The starting design, a 91-residue minibinder, sat against a largely helical surface of its target, a DUF1128 domain-containing protein from Bacillaceae. Its first helix made most of the contact, with support from the fourth helix and the C-terminal tail. All structures and changes in binding described here were computed from modelled interfaces, and none was measured.

Target sequence, possibly one domain of the protein: MDLSVKSGENVAFMLEQMQKQMQVVNSGVMKPEDYDIEQYDDLKDLHAYVMKKNHFSVRETEGIIQELSDLRKK

Starting binder sequence: SSEVEELARNFAEEMAEEGLDIHLFRYLVGIFKRLIEKYGKDEEAERLLRELKRMAKEEEPDEEEAIELMYRFLKRMGPEAARDFVSRFFN

Predicted starting complex, target first:
Amino acid sequence: MDLSVKSGENVAFMLEQMQKQMQVVNSGVMKPEDYDIEQYDDLKDLHAYVMKKNHFSVRETEGIIQELSDLRKK
Amino acid sequence: SSEVEELARNFAEEMAEEGLDIHLFRYLVGIFKRLIEKYGKDEEAERLLRELKRMAKEEEPDEEEAIELMYRFLKRMGPEAARDFVSRFFN
Repeated sequence: MDLSVKSGENVAFMLEQMQKQMQVVNSGVMKPEDYDIEQYDDLKDLHAYVMKKNHFSVRETEGIIQELSDLRKK
Repeated sequence: SSEVEELARNFAEEMAEEGLDIHLFRYLVGIFKRLIEKYGKDEEAERLLRELKRMAKEEEPDEEEAIELMYRFLKRMGPEAARDFVSRFFN
């Protein structure tokens, strides 16, 4: 998937990858429709950080979820 | 020393010890953007954030300079914002 192309499909893909990597279930922040294209570059940066990590503490997971929540359209 | 100084120093020491790779740096700059949105605008804090955003787009930013600027940013934002930051990163 070419993430340099801003699209709703790539937003959904990044969120799905982050959800699997972090091993979170049914998180309310993983709804692609809540992110518009203006937040795409910030989401891409967060995705790159998450995909680099092999393990997440509870605290790290909560911090990343908070950042995702803050990235959603108001 | 003040609470904000202690929080900012502890963060800077942790980044120097663990190392600050580009993906972590960009993630932290993202959090800083949210902190300015939430806690208000100070002309110097906005200047520091602009410099941090510029550095985050470089392929190999100077790690020591990035850590120093992030330290200064947190001190400038004040204790309430610094506590919020710590809760997102260290909590």

Along the binder's first helix, His23 lay against the target's Ala48 and Tyr49, Leu24 against Tyr49, and Arg26 against Asp45, while Tyr27 met Leu46, Tyr49 and Glu67. Further along, the binder's Lys33 formed a salt bridge with Asp42, and Arg34 paired with Asp42 and Glu67 while resting against Asp70. In the loop before this helix, Asp21 paired with the target's Lys52. From the fourth helix, Arg88 reached Glu67 and Asp70, and the tail residues Phe90 and Asn91 made backbone hydrogen bonds to the target's Arg59.

In trial 1, F25L weakened predicted binding relative to the starting design. The binder's Phe25, in the first helix, had no consistent contact with the target, and the leucine variant could not be placed reliably. The smaller side chain may have given the helix less support within the binder, but the contacts offered no explanation. The starting design remained the current lead.

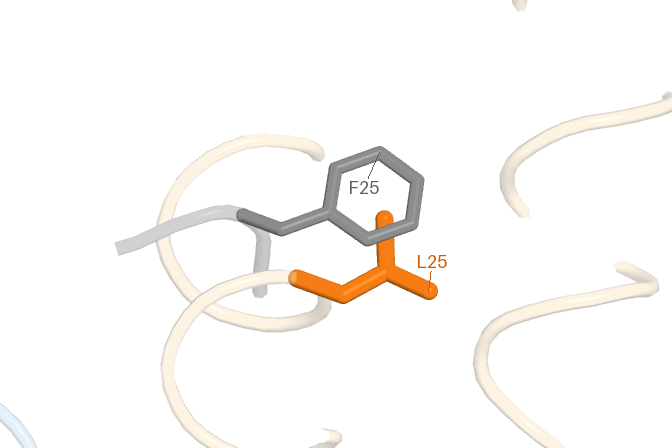
The F25L site, with the old side chain in gray and the new one in orange; target residues, blue in the close-ups, are too distant to be drawn here. These views use one predicted model apiece and draw its polar contacts as dashes; a bond that most other predictions lack is treated as absent in the text.

Trial 2 introduced I31V, and the design ranked much higher. Ile31, in the binder's first helix, had only grazed the target's Glu67, whereas valine settled against it. Both residues are hydrophobic and branched at the β-carbon, but valine is one carbon shorter, which may have let the helix seat more closely. This variant became the current lead.

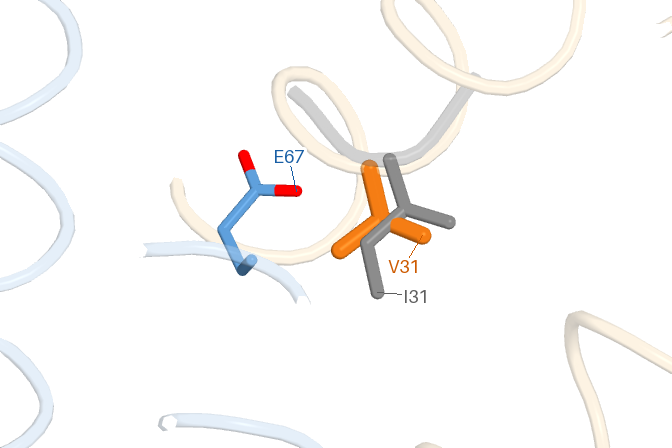
I31V beside the target's Glu67.

With R88K in trial 3, predicted binding was much weaker. In the current lead, the binder's Arg88 lay along the target's Gly63 and Gln66 and formed salt bridges with Glu67 and Asp70. The lysine variant had no dependable binding mode. Lysine keeps the positive charge but lacks arginine's broad guanidinium group, which may have mattered in this sequence background. The mutation was set aside.

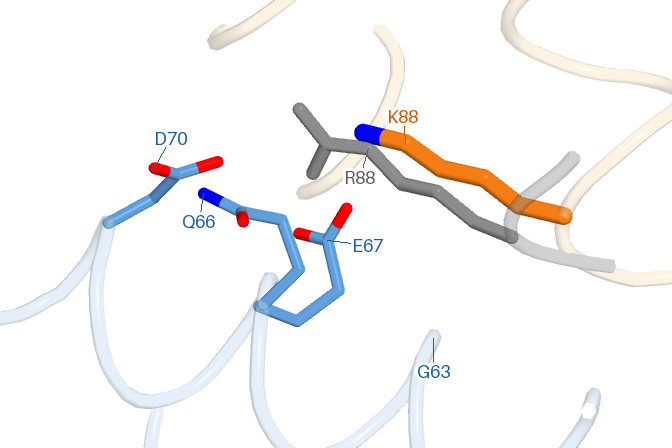
R88K with the target's Gly63, Gln66, Glu67 and Asp70.

N91Q, in trial 4, was predicted to be harmful. The binder's terminal Asn91 only brushed the target's Arg59 in the current lead, and the longer glutamine made a backbone hydrogen bond to it. The added bond did not account for the lower rank, and the current lead was unchanged.

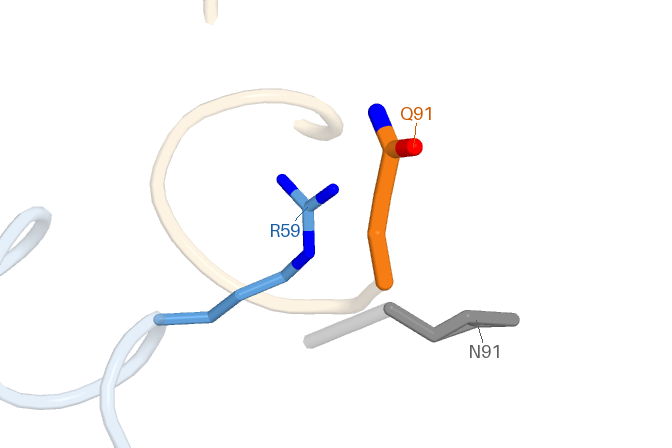
N91Q near the target's Arg59.

Trial 5 combined R88K/F90P/N91Q and ranked far below the current lead. The binder's Lys88 stayed against the target's Gly63 and Gln66 and kept the salt bridge to Glu67, but lost the one to Asp70. Pro90 rested on Glu60, where phenylalanine had been in slight contact with Arg59, and Gln91 remained marginal. Elsewhere, the binder's Arg34 gained packing against Glu67. The lost charge pair may have contributed, but the effects of the three mutations could not be separated, and the set was rejected.

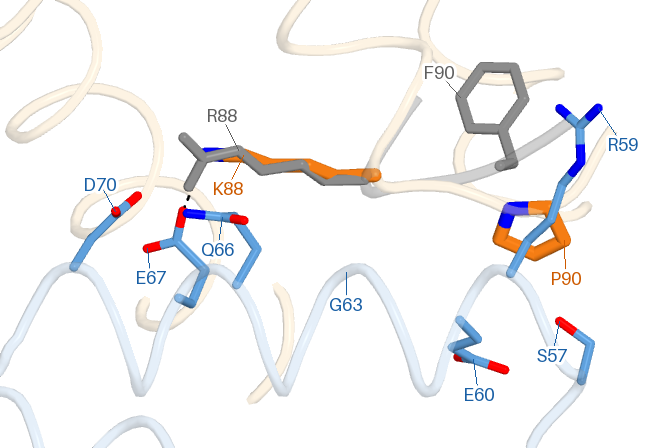
R88K and F90P with the target's Ser57, Arg59, Glu60, Gly63, Gln66, Glu67 and Asp70.

Trial 6 combined R88K/F89A/N91Q and ranked above the current lead. Here the binder's Lys88 paired with both Glu67 and Asp70 of the target and lay against Gln66, though no longer Gly63. Phe89 had skimmed Glu60, while Ala89 made no lasting contact, and Gln91 still only grazed Arg59. The binder's Asp21 lost its salt bridge to Lys52.

These contacts did not explain the improvement. Since R88K and N91Q had each been unfavorable alone, removing the bulky neighboring ring may have let the binder's C-terminal end accommodate them. All three mutations were carried forward in the new current lead.

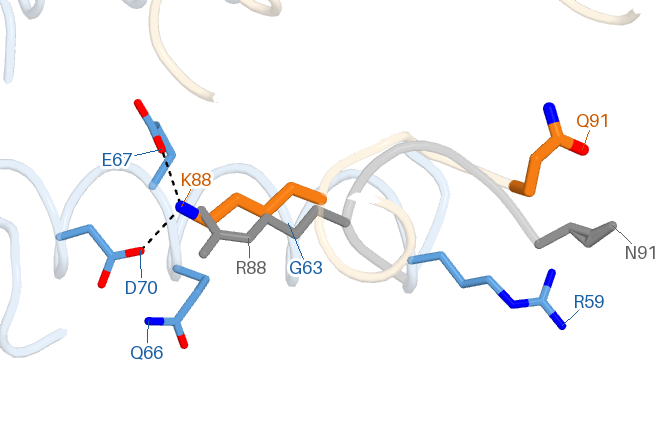
R88K and N91Q with the target's Arg59, Gly63, Gln66, Glu67 and Asp70.

In trial 7, Y27M/R34H/F90Y made predicted binding much weaker. The binder's Tyr27 had fitted against the target's Leu46, Tyr49 and Glu67. Arg34 had paired with Asp42 and Glu67 and also lay against Asp70 and Leu71, while Phe90 was peripheral, near Arg59 and Glu60. The variant's position on the target was uncertain. Methionine removes the aromatic ring, and histidine is shorter than arginine and mostly neutral, so either could have been costly. None of the mutations was kept.

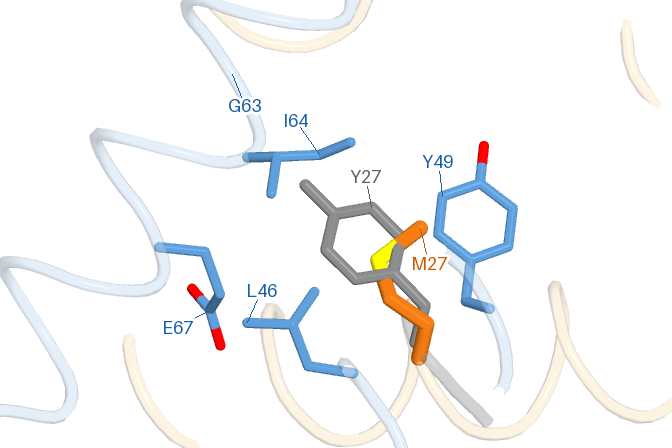
Y27M, with the variant laid onto the earlier design's pose, among the target's Leu46, Tyr49, Gly63, Ile64 and Glu67.

V31I/R34K/K88A, in trial 8, was expected to hurt binding badly, and no reliable arrangement of the complex emerged. The set reversed the earlier change beside the target's Glu67, shortened the basic side chain that reached Asp42 and Glu67, and removed the charge that paired with Glu67 and Asp70. All three binder positions faced the same acidic patch, so no single one could be blamed. The current lead stood.

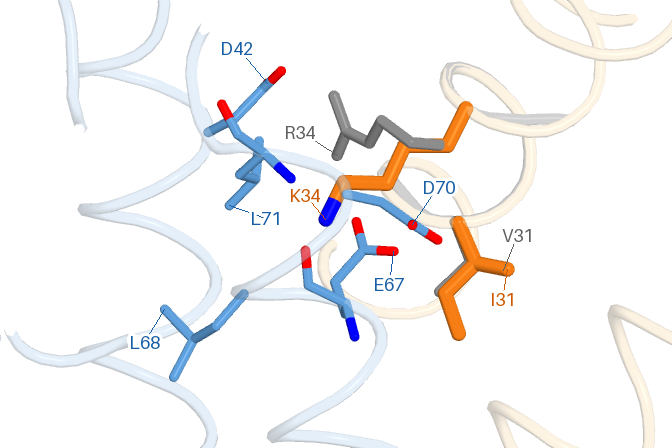
R34K and V31I, with the variant superposed on the earlier design's pose, near the target's Asp42, Glu67, Leu68, Asp70 and Leu71.

Trial 9 tested H23D, which ranked much lower. In the current lead, the binder's His23 lay against the target's Tyr49 and Lys52. Aspartate contacted Ala48 and Lys52 and formed a salt bridge with the lysine, as the binder's Asp21 once again did. However, the Tyr49 contact disappeared, and the binder's Lys88 lost its pairing with Glu67. A ring may suit this site better than a small carboxylate, which is costly to strip of water and adds negative charge opposite a largely acidic surface. Histidine was retained.

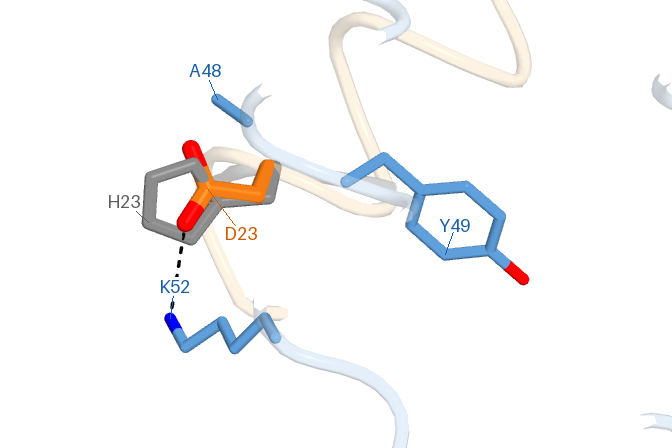
H23D beside the target's Ala48, Tyr49 and Lys52.

Y27W, in trial 10, was predicted to be very harmful. The binder's Tyr27 had been in contact with the target's Leu46, Tyr49 and Glu67, and with tryptophan the binder could not be positioned with confidence. The larger indole may have fitted poorly there, and it also lacks tyrosine's hydroxyl group. The mutation was dropped.

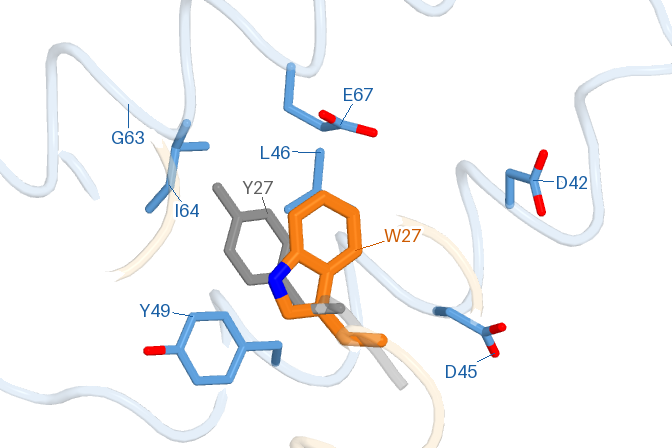
Y27W among the target's Asp42, Asp45, Leu46, Tyr49, Gly63, Ile64 and Glu67.

Predicted binding fell sharply with R34V in trial 11, and the binding mode was unresolved. Valine is short and uncharged, so it could not reproduce the salt bridges from the binder's Arg34 to the target's Asp42 and Glu67. It was also unlikely to reach as far toward Asp70 and Leu71. Arginine stayed in the current lead.

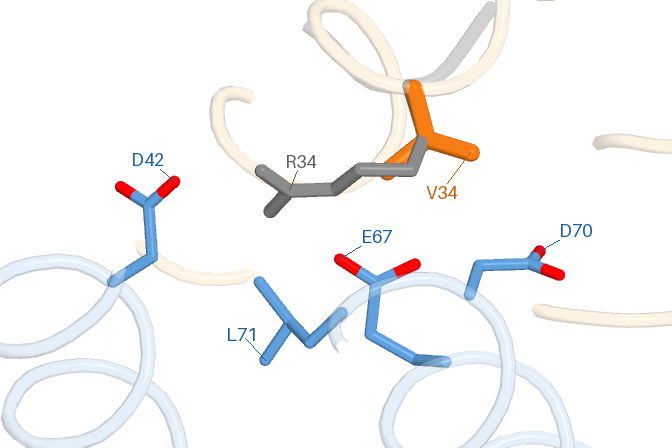
R34V, with the variant placed on the earlier design's pose, facing the target's Asp42, Glu67, Asp70 and Leu71.

Trial 12 tried R34Q at the same binder position and also ranked far lower, again without a trustworthy placement. Glutamine is longer than valine and can donate hydrogen bonds, but it has no charge to offer the target's Asp42 and Glu67. Together, the two trials suggested that this site needed arginine's charge, its reach or both. Glutamine was not adopted.

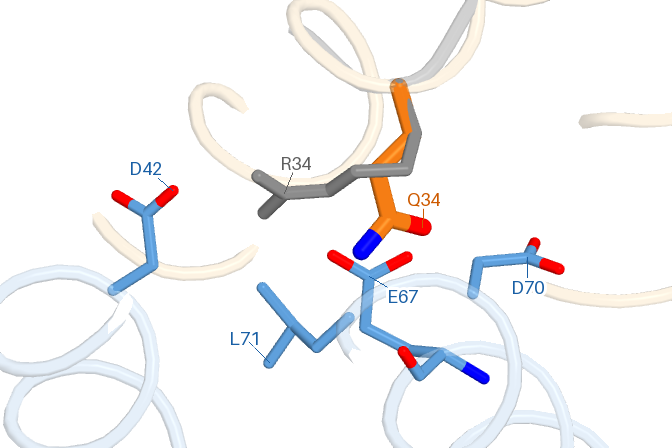
R34Q, with the variant laid onto the earlier design's pose, facing the target's Asp42, Glu67, Asp70 and Leu71.

In trial 13, Y27F was expected to hurt considerably. The variant had no well-defined position, although phenylalanine retains the ring that lay against the target's Leu46, Tyr49 and Glu67. Only the hydroxyl was removed, and tryptophan had lacked it too, which pointed to a role for this polar tip. No hydrogen bond from the binder's Tyr27 had been identified, however, so that role remained unclear. Tyrosine was kept.

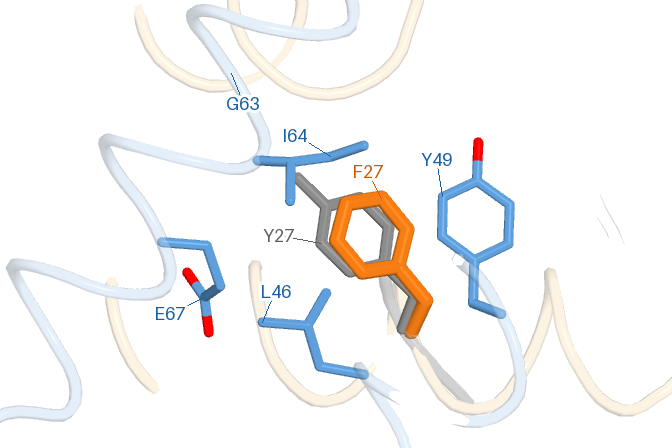
Y27F among the target's Leu46, Tyr49, Gly63, Ile64 and Glu67.

Trial 14 brought Y27T/K33R/R34I, and predicted binding was much weaker, with the complex poorly determined. Threonine offered a hydroxyl but not the ring or reach of the binder's Tyr27, and isoleucine removed the charge of Arg34. Arginine at position 33 could in principle have kept lysine's salt bridge to the target's Asp42, but its effect could not be judged in this company. The current lead was unchanged.

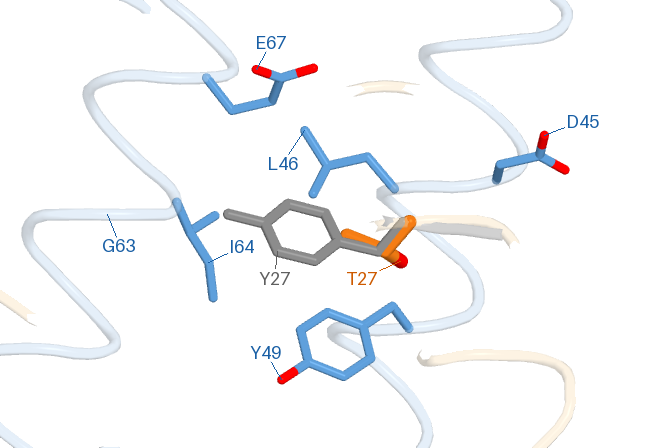
Y27T, with the variant superposed on the earlier design's pose, near the target's Asp45, Leu46, Tyr49, Gly63, Ile64 and Glu67.

F90P, in trial 15, made predicted binding much stronger. The binder's Phe90 had lightly touched the target's Arg59 and Glu60, and proline just as lightly touched Tyr49 and Glu60. The clearer changes lay elsewhere: the binder's Asp21 regained its salt bridge to Lys52, and Lys38 came to lie against Asp70 and pair with it. Proline restricts the backbone and may have shaped the tail so that the whole binder seated better.

This variant became the current lead. It differed from that of trial 5 only in having alanine rather than phenylalanine at position 89, so the smaller residue was strongly favored within this version of the tail.

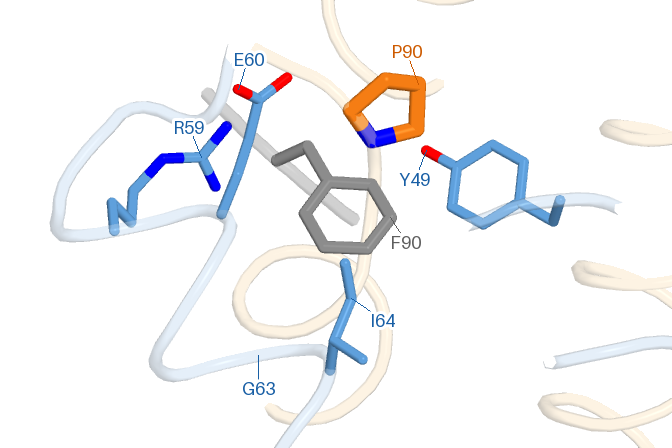
F90P with the target's Tyr49, Arg59, Glu60, Gly63 and Ile64.

In trial 16, H23Y was predicted to be harmless, ranking about level with the current lead. Tyrosine lay against the target's Ala48 and Lys52, as the binder's His23 did in that design, consistent with a site that accepts either ring. Elsewhere, the binder's Asp84 was no longer close to the like-charged Asp70, while Gln91 lost its packing against Arg59, changes that may have offset each other. Histidine was retained.

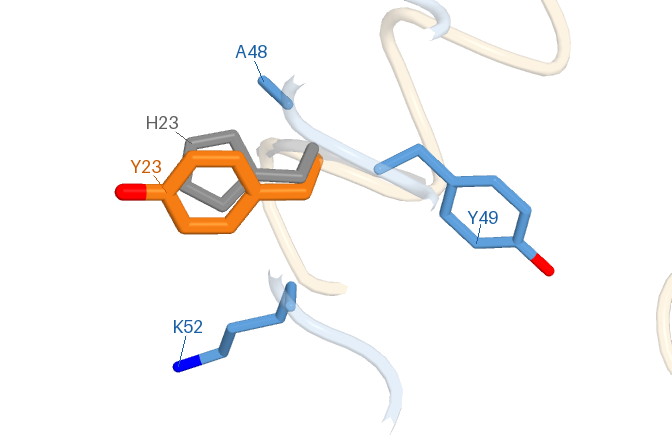
H23Y beside the target's Ala48, Tyr49 and Lys52.

The best design overall was that of trial 15, carrying I31V/R88K/F89A/F90P/N91Q. It ranked far above the starting design, and its interface was predicted with confidence. The binder's Lys88 lay along the target's Gly63, Gln66 and Glu67 and paired with Glu67 and Asp70. Gln91 rested against Arg59 and Glu60, with a hydrogen bond to Ser57 and a backbone hydrogen bond to Glu60.

Final binder sequence: SSEVEELARNFAEEMAEEGLDIHLFRYLVGVFKRLIEKYGKDEEAERLLRELKRMAKEEEPDEEEAIELMYRFLKRMGPEAARDFVSKAPQ

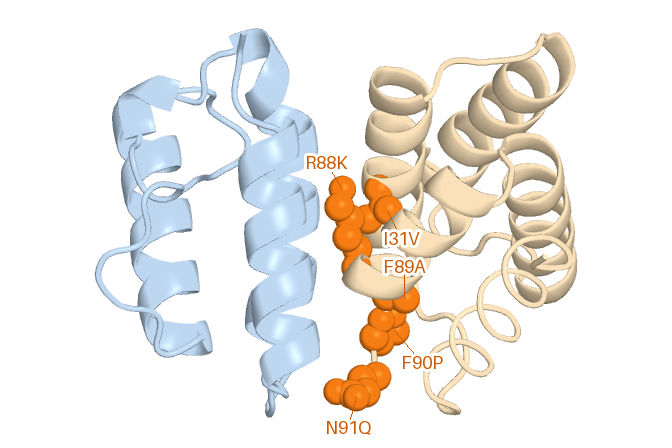
The final complex, with the target in pale blue, the binder in pale orange and the side chains that differ from the starting design as orange spheres.

Taken together, the predictions favored a binder that met the target's acidic Asp42, Glu67 and Asp70 with long, positively charged side chains. Arg34 was central, supported by Lys33, Lys38 and Lys88. Beside the target's Leu46 and Tyr49, they favored tyrosine at binder position 27, with Leu24 adding contact and the compact Val31 lying against Glu67. Near the target's Lys52, the binder's Asp21 supplied a complementary charge, and position 23 accepted histidine or tyrosine. The tail fared best with Ala89 and Pro90 together, alongside Lys88 and Gln91, each of which had been unfavorable when introduced alone.

The predictions argued against shorter, uncharged residues at binder position 34, against even close aromatic relatives of Tyr27, against aspartate at position 23 and against leucine in place of Phe25. An added salt bridge or hydrogen bond was not enough on its own, and the favored changes were small side chains that appeared to improve the fit while preserving the tyrosine and the positive charges.